The target is a pentatricopeptide repeat-containing protein.

Target sequence: MTVALNHLVPQKDALNLEPAEMWSLMGGLEGVQRMRENGRILVALASYVERWNFDEGIIIAERMRRDGLQLRRAVTQIMVATFFGRQQMRIPFYLHEVASSYYLMRQRLLVLYETNHSGLYSRLAEAL

Starting minibinder sequence: SRERRRAMRRDLRALARQIRREGERMVRRTGITPEEQERPRARARRNPFYPSDAIVLADAVEEVLDEEEAAE

Modelled complex:
């Protein structure tokens, strides 16, 4: 099946979806909370590779931490807007931040593990 | 060396177990049934926005580490 490669790498076209469709695919509020928690796992995995003393790994891990903070902030803003109900016009912006931050974190981690020739790359690509 | 690789695997396994416990706590807090948990994972494999939960990812890490350990 020739489409298996697209399954392993997030589709960039998904970042152009309408906010309501994006929200539905994410799984609503519960889904964005899971994305936030998985982002913490991705940062932890990048930080673990950093301990292998790779110069590129240090730079990627720092960028992962920055992207992880952006993801966490965006999810928090979505929760605040949903709870108070007054800032709903900003939710589409934060949804795009969640999607783009998560996409970048997945890409950075997969590139990092691919270059290390570890068996973890294959399993991570399937789980992400 | 072999000793160093084993120590690194032990540390990563401990991290995966910590992440798994956090995922299990989230399931208990939210009341998500095993069926509901399974459906999100199946959807996540085909949906770029629906990530695997912490438990699935932690299990994948431990599986790879077990395979590497058995191959030595």
């Amino acid at each position: 099946m020739t489409v298996a490669l697209n399954h392993l790498v997030p589709q960039k076209d998904a970042l152009n979806l309408e906010p309501a469709e994006m929200w539905s695919l994410m799984g609503g509020l519960e889904g964005v909370q899971r994305m936030r928690e998985n982002g913490r796992i991705l940062v932890a995995l990048a930080s673990y590779v950093e301990r292998w003393n790779f110069d590129e790994g240090i730079i990627i891990a720092e960028r992962m931490r920055r992207d992880g903070l952006q993801l966490r902030r965006a999810v928090t803003q979505i929760m605040v807007a949903t709870f108070f109900g007054r800032q709903q016009m900003r939710i589409p912006f934060y949804l795009h931040e969640v999607a783009s931050s998560y996409y970048l974190m997945r890409q950075r981690l997969l590139v990092l593990y691919e270059t290390n020739h570890s068996g973890l790359y294959s399993r991570l690509a399937e789980a992400l | 060396s072999r000793e160093r690789r084993r120590a690194m695997r032990r540390d990563l396994r401990a991290l995966a177990r910590q992440i798994r416990r956090e995922g299990e706590r989230m399931v208990r807090r939210t009341g998500i049934t095993p069926e509901e948990q399974e459906r999100p994972r199946a959807r996540a494999r085909r949906n770029p926005f629906y990530p695997s939960d912490a438990i699935v990812l932690a299990d994948a890490v431990e599986e790879v580490l077990d395979e590497e350990e058995a191959a030595e």

All structures and binding effects described here are computed predictions, and none has been measured.

## Mutant 1: Asp11 to Val

Within the binder, replacing Asp11 with Val decreases predicted affinity for the target. Asp11, in helix 1, has no stable target contact, and the mutant cannot be placed reliably on the target. The contacts leave the loss unexplained, and the starting sequence remains the working design.

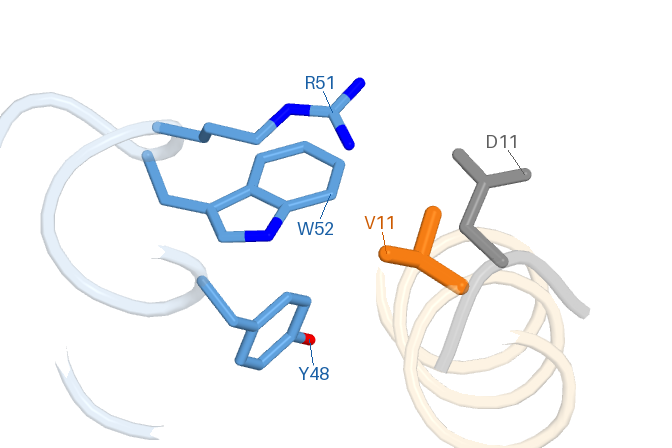
Asp11 to Val, with the old side chain in gray, the new one in orange, and target Tyr48, Arg51 and Trp52 in blue. Here and below, any dashes link polar atoms that lie close in one sampled model; the discussion ignores those that don't recur across predictions.

## Mutant 2: Leu12 to Pro

Upon changing Leu12 to Pro, the complex is expected to form less readily. Leu12 rests against target Tyr48, whereas the mutant has no dependable bound arrangement. Proline lacks the backbone NH that a helix uses for hydrogen bonding, so it probably distorts helix 1 as well as removing a hydrophobic contact.

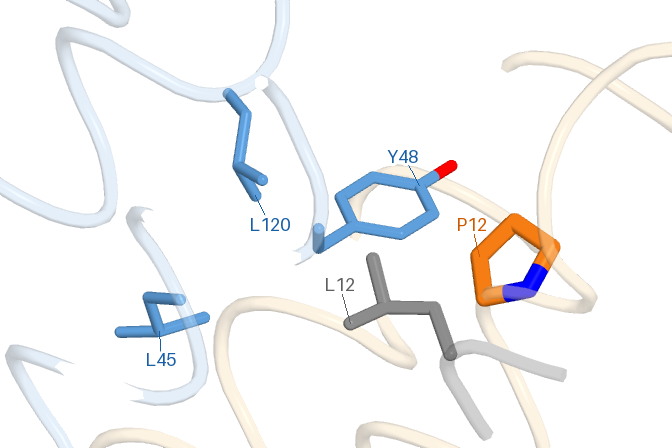
Leu12 to Pro, shown with target Leu45, Tyr48 and Leu120.

## Mutant 3: Arg45 to Phe

The binding prediction for Arg45 to Phe is essentially no change. Neither side chain holds a target contact from this helix 2 position, which may explain the tolerance. Binder Ile19 picks up packing against target Glu37 without evident benefit, and Arg45 stays.

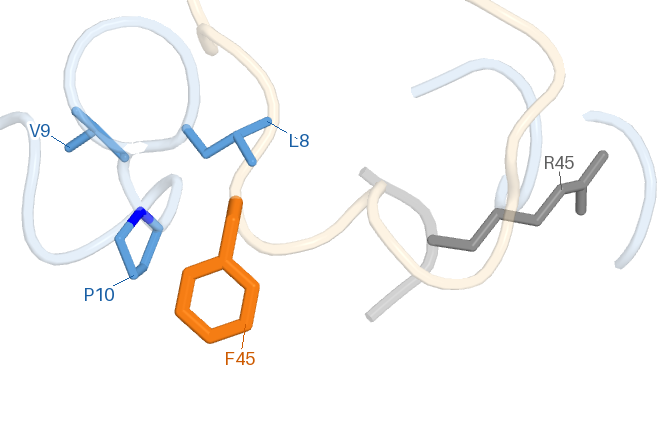
Arg45 to Phe, with the old binder overlaid on the new pose and target Leu8, Val9 and Pro10 drawn.

## Mutant 4: Phe49 to Asp

Phe49 to Asp is predicted to give a poorer binder than the working design. From the loop before helix 3, Phe49 nestles among target Ala14, Met22, Leu25, Met26 and Ala99. The mutant's placement is uncertain, but a small, charged carboxylate is plausibly a poor match for this nonpolar pocket.

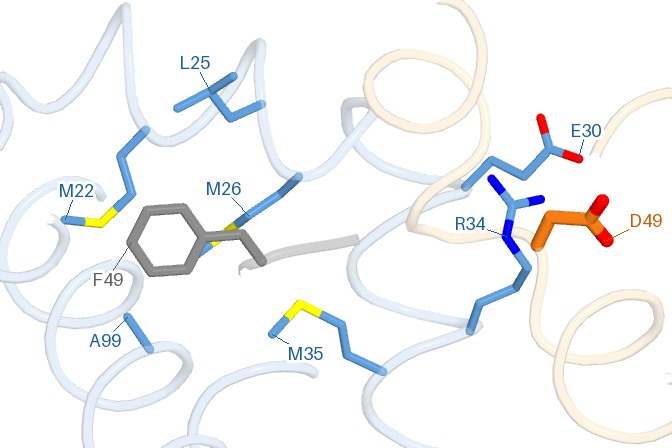
Phe49 to Asp, overlaid on the earlier pose, with target Met22, Leu25, Met26 and Ala99.

## Mutant 5: Pro51 to Ala and Ala60 to Arg

When Pro51 to Ala and Ala60 to Arg are applied, modelled binding weakens. Loop residue Pro51 lies against target Met35, while Ala60 in helix 3 only grazes target Arg123 and Ala127. No reliable complex emerges for the mutant. A looser loop or repulsion from Arg123 could be responsible, and the two cannot be separated.

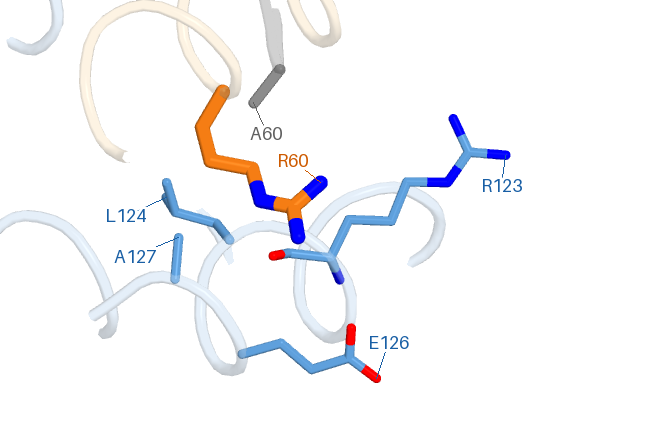
Ala60 to Arg, shown with target Arg123, Leu124, Glu126 and Ala127.

## Mutant 6: Arg46 to Tyr and Val64 to Ala

Together, Arg46 to Tyr and Val64 to Ala leave predicted affinity about the same. Position 46 in helix 2 has no lasting contact either way, and Ala64 in helix 3 still meets target Leu120, as valine does. Binder Pro51 gains packing with target Arg34, and binder Glu67 a salt bridge to target Arg123. Neither replacement is kept.

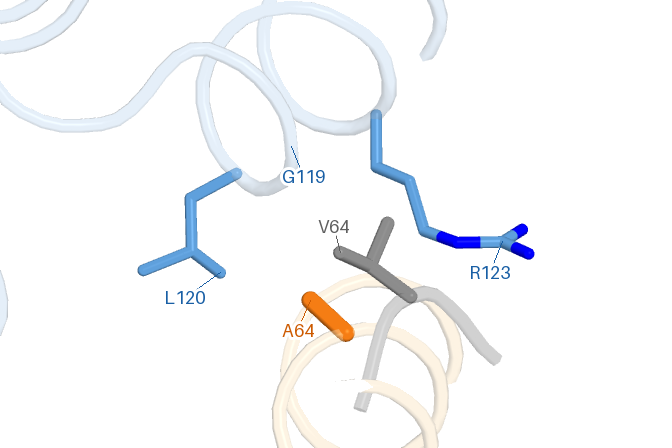
Val64 to Ala, shown with target Gly119, Leu120 and Arg123.

## Mutant 7: Val61 to Arg

With Val61 to Arg, the complex is predicted to form less readily. Val61 in helix 3 contacts target Leu45, and the mutant finds no convincing position on the target. A long, charged side chain probably fits badly where a compact hydrophobic one meets leucine.

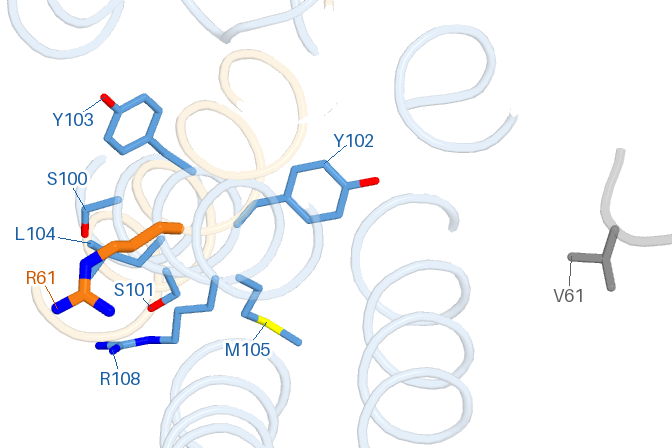
Val61 to Arg, overlaid on the earlier pose, with target residues including Tyr102, Tyr103, Met105 and Arg108.

## Mutant 8: Leu57 to Ala

The computed result for Leu57 to Ala is a loss of binding. Leu57 reaches from helix 3 to target Ile41, and the bound geometry becomes uncertain with alanine. A methyl group may be too short to maintain this hydrophobic packing.

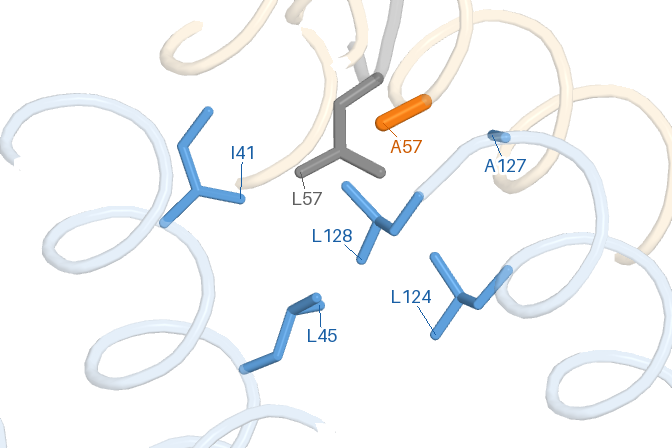
Leu57 to Ala, shown with target Ile41, Leu45, Leu124 and Leu128.

## Mutant 9: Ile32 to Met and Glu68 to Asn

Ile32 to Met with Glu68 to Asn is expected to bind less well than the working design. Ile32 sits in a loop with no persistent target contact, and Glu68 in helix 3 merely brushes target Leu120. The mutant yields no trustworthy complex, and these sparse contacts do not explain why.

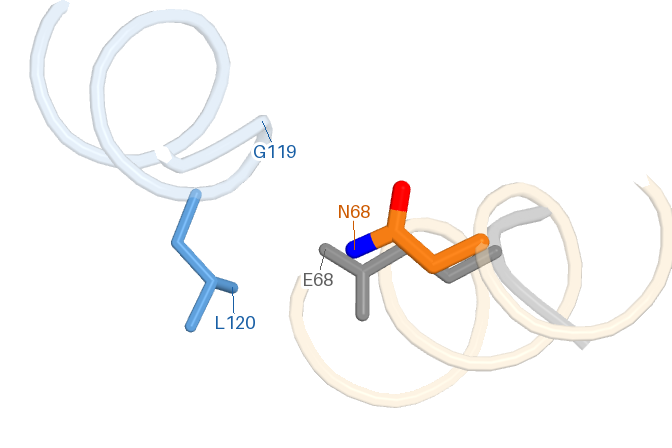
Glu68 to Asn, overlaid on the earlier pose, with target Gly119 and Leu120.

## Mutant 10: Val61 to Glu and Glu63 to Asn

When Val61 to Glu and Glu63 to Asn are combined, contact with the target is predicted to weaken. In the working design, Val61 touches target Leu45 and Glu63 forms a salt bridge with target Arg123; the mutant's contacts are unresolved. Both charges tried at position 61 accompany losses, suggesting a nonpolar preference, although removing the charge at 63 may also contribute.

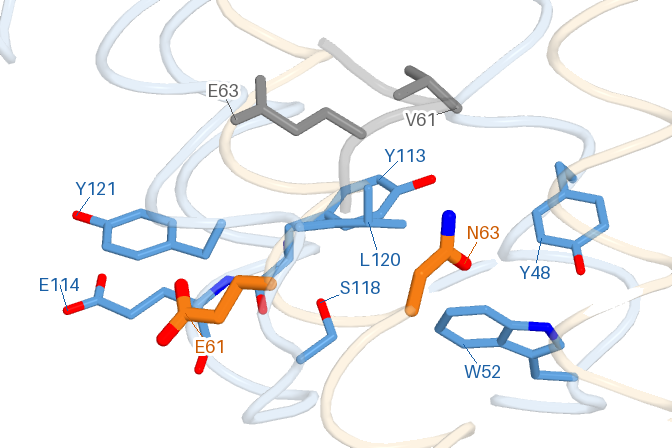
Val61 to Glu and Glu63 to Asn, overlaid on the earlier pose, with target residues including Tyr48, Trp52, Leu120 and Tyr121.

## Mutant 11: Leu57 to Trp

Changing Leu57 to Trp lowers the binder's computed affinity. Leucine's contact with target Ile41 gives way to an uncertain binding mode, perhaps because the indole ring crowds its neighbours. Since alanine also fares worse, this position seems to suit a medium-sized hydrophobic side chain.

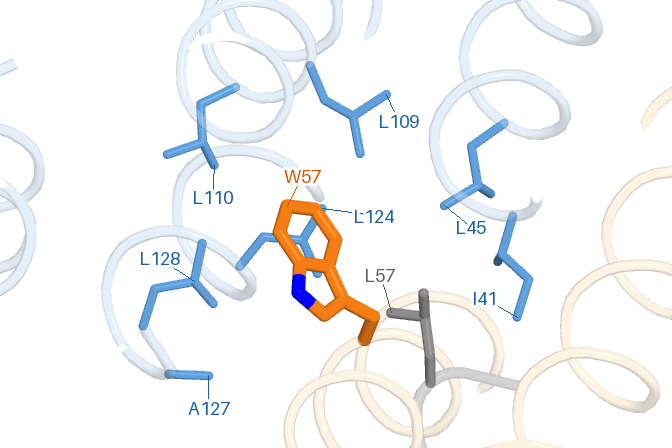
Leu57 to Trp, shown with target Ile41, Leu45, Leu124 and Leu128.

## Mutant 12: Ile32 to Thr and Phe49 to Lys

After Ile32 to Thr and Phe49 to Lys, the complex is expected to form less readily. Ile32 has no regular target partner, while Phe49 occupies the pocket around target Leu25 and Met26. The mutant cannot be positioned with confidence. As with aspartate, a charge in that pocket is a plausible cause, though Thr32 may share the blame.

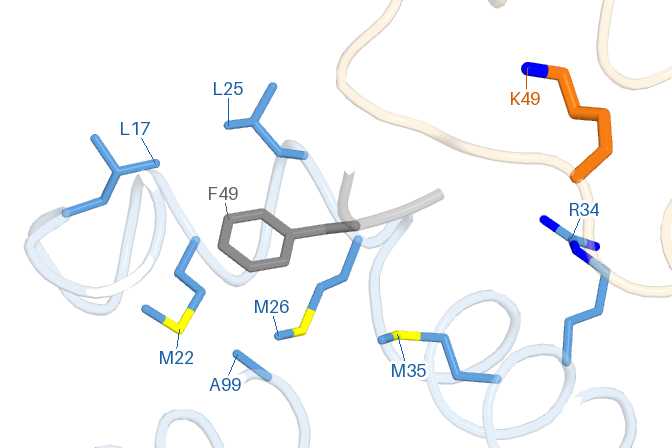
Phe49 to Lys, overlaid on the earlier pose, with target Met22, Leu25, Met26 and Ala99.

## Mutant 13: Ser52 to Phe

The binding prediction for Ser52 to Phe is a large gain. In the loop, Ser52 hydrogen bonds to the backbone of target Ala127 and, through its own backbone, to target Asn38. Phenylalanine keeps the Asn38 bond and trades the other for packing against target Asn38, Ile41, Leu42 and Leu128. Burying this largely nonpolar patch probably drives the improvement.

The binder also shifts: its Arg4 and Ala7 now lie against target Trp52, Arg4 bonds to that residue's backbone, and its Leu57 leaves target Ile41. This mutant becomes the working design.

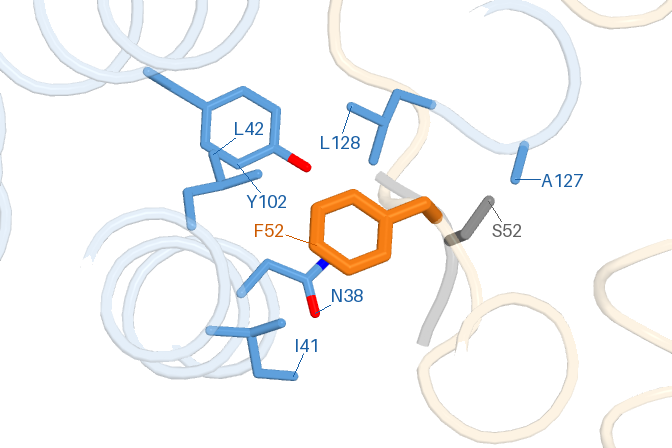
Ser52 to Phe, shown with target Asn38, Ile41, Leu42, Tyr102, Ala127 and Leu128.

## Mutant 14: Phe52 to Asn

Phe52 to Asn makes a poorer predicted binder than the working design. Asparagine retains the backbone bond to target Asn38, bonds to the backbone of target Ala127 and touches Ala127 and Leu128, but gives up Ile41 and Leu42. Target Arg123 gains a salt bridge from binder Glu67 and loses packing from binder Ala60. As with serine, a polar bond appears to be worth less here than the ring's hydrophobic burial.

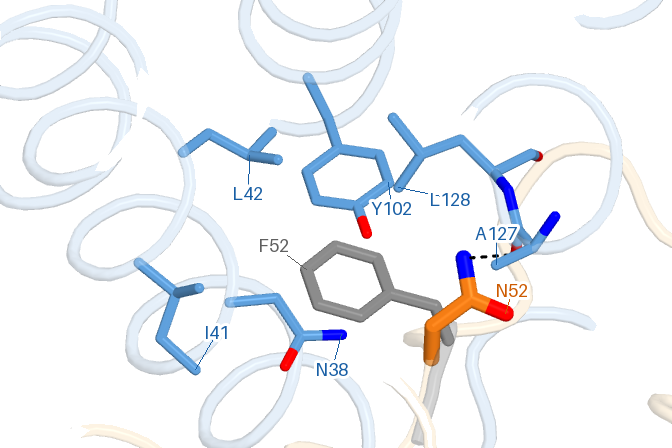
Phe52 to Asn, shown with target Asn38, Ile41, Leu42, Ala127 and Leu128.

## Mutant 15: Ala60 to Ile

When Ala60 to Ile is applied, binding is expected to persist about unchanged. Both side chains lean on target Arg123, so the extra bulk finds no new partner, while binder Met26 loses its contact with target Arg34. The working design keeps alanine.

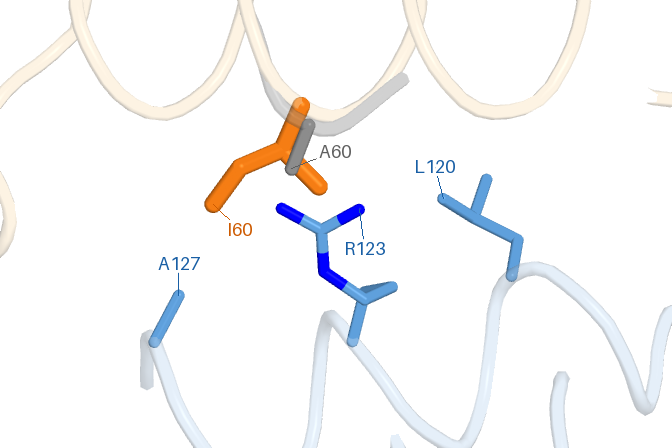
Ala60 to Ile, shown with target Leu120, Arg123 and Ala127.

## Mutant 16: Phe49 to Glu and Phe52 to Thr

Phe49 to Glu together with Phe52 to Thr sharply decreases predicted affinity. In the working design, the Phe49 pocket also includes target Leu17 and Met35, and Phe52 covers target Ile41, Leu42 and Leu128. No credible bound structure remains without the two rings. Their shares of the loss are unknown, but the result agrees with the earlier polar replacements at each site.

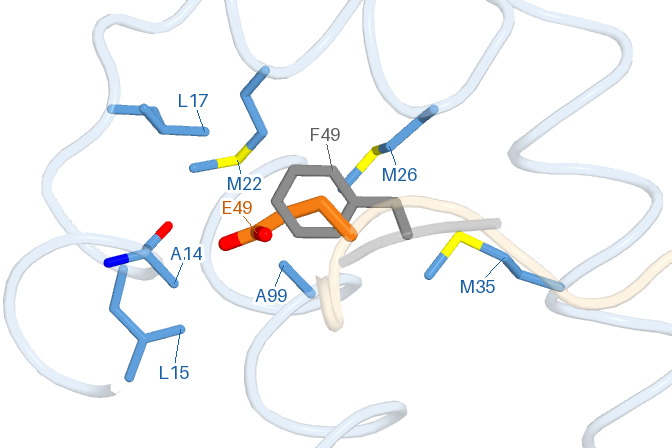
Phe49 to Glu, shown with target Ala14, Leu17, Met22, Met26, Met35 and Ala99.

## Mutant 17: Pro40 to Arg and Phe49 to Tyr

Upon changing Pro40 to Arg and Phe49 to Tyr, the complex is predicted to form more readily. Pro40 in helix 2 has no consistent target contact, whereas arginine forms a salt bridge with target Glu30, despite lying near the positive charge of target Arg34. Tyr49 keeps the contacts with target Ala14, Leu25 and Ala99, exchanges Leu17 and the methionines for Tyr103, and hydrogen bonds to the backbone of target Gln11. Tyrosine plausibly suits the pocket because it preserves the ring and finds a partner for its hydroxyl.

Nearby, binder Arg43 gains a bond to the backbone of target Ser24, and binder Tyr50 settles against target Met26 and Gly27. Binder Met26 and Pro48 lose contact with target Glu37 and Ala14, respectively. Neither replacement can be credited alone, and both enter the working design.

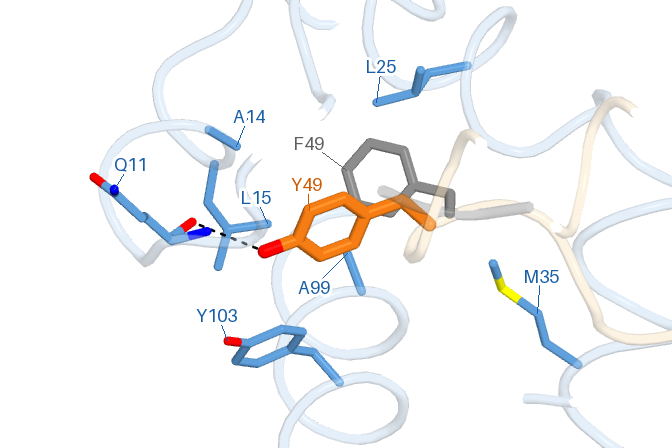
Phe49 to Tyr, shown with target Gln11, Ala14, Leu25, Ala99 and Tyr103.

## Mutant 18: Tyr50 to Met

The modelled result for Tyr50 to Met is a loss of binding. Loop residue Tyr50 covers target Met26 and Gly27 and hydrogen bonds to target Arg34. Methionine instead contacts target Leu25 and bonds through its backbone to target Tyr102.

Binder Arg43 and Asn47 lose their bonds to the target backbone at Ser24 and Leu25, and binder Tyr49 parts from Leu25. New packing by binder Met26, Thr30 and Leu57 does not make up the difference. Tyr50 may help hold the whole loop in place, and it stays.

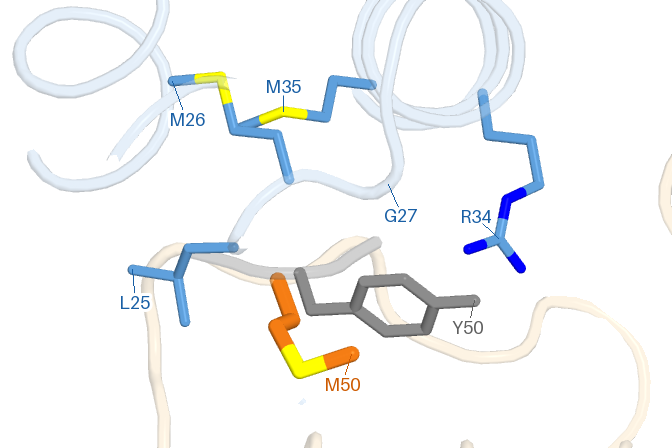
Tyr50 to Met, shown with target Leu25, Met26, Gly27, Arg34 and Met35.

## Mutant 19: Asn47 to Ser

Asn47 to Ser is predicted to bind on par with the working design. Asn47, in the loop, rests on target Leu25 and bonds to its backbone, while the shorter serine hardly reaches it. Binder Met26 regains contact with target Glu37. The asparagine's contacts appear either dispensable or compensated, and the replacement is not carried forward.

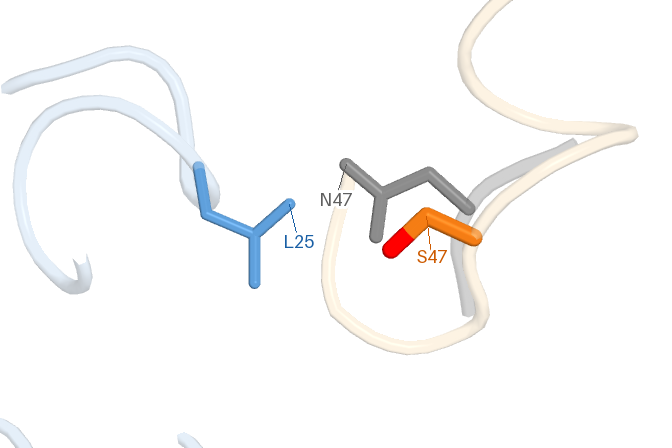
Asn47 to Ser, shown with target Leu25.

## The final design and the target's preferences

The best design overall is mutant 17, which carries Pro40 to Arg, Phe49 to Tyr and Ser52 to Phe. It is predicted to bind far better than the start, and its interface is modelled with confidence.

Final sequence: SRERRRAMRRDLRALARQIRREGERMVRRTGITPEEQERRRARARRNPYYPFDAIVLADAVEEVLDEEEAAE

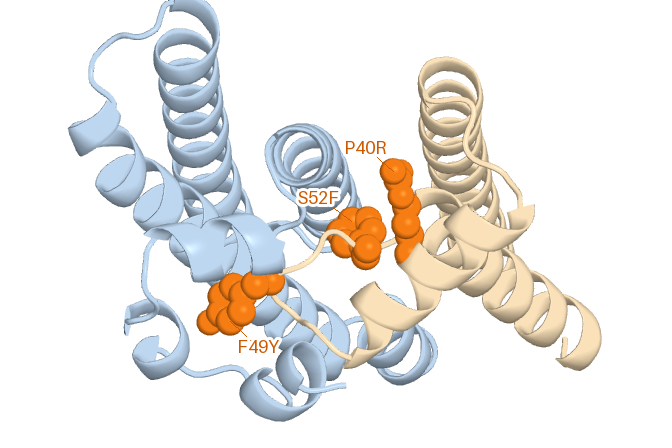
The whole final complex, with the target in pale blue, the binder in pale orange and the side chains that differ from the start as orange spheres.

Above all, the predictions favor an aromatic binder loop. Position 52 gives the clearest evidence, preferring phenylalanine to serine or asparagine against target Ile41, Leu42 and Leu128. Position 49 suits a ring beside target Ala14, Leu25 and Ala99, and does best as tyrosine in combination with binder Arg40, which pairs with target Glu30. Position 50 prefers tyrosine to methionine.

On the helices, the predictions favor keeping binder Leu12 against target Tyr48, a medium-sized hydrophobic residue at 57 and a compact nonpolar one at 61. In the final model, these last two meet target Leu128 and Leu120. Binder Asp11 and Glu63 also look worth retaining, as they form salt bridges there with target Arg51 and Arg123. Binder positions 45, 46, 47, 60 and 64 each tolerate a replacement without a predicted gain.

The changes to avoid, on these predictions, are a charge at 49 or 61, a small polar residue at 52, proline at 12, valine at 11, and a much smaller or larger side chain at 57.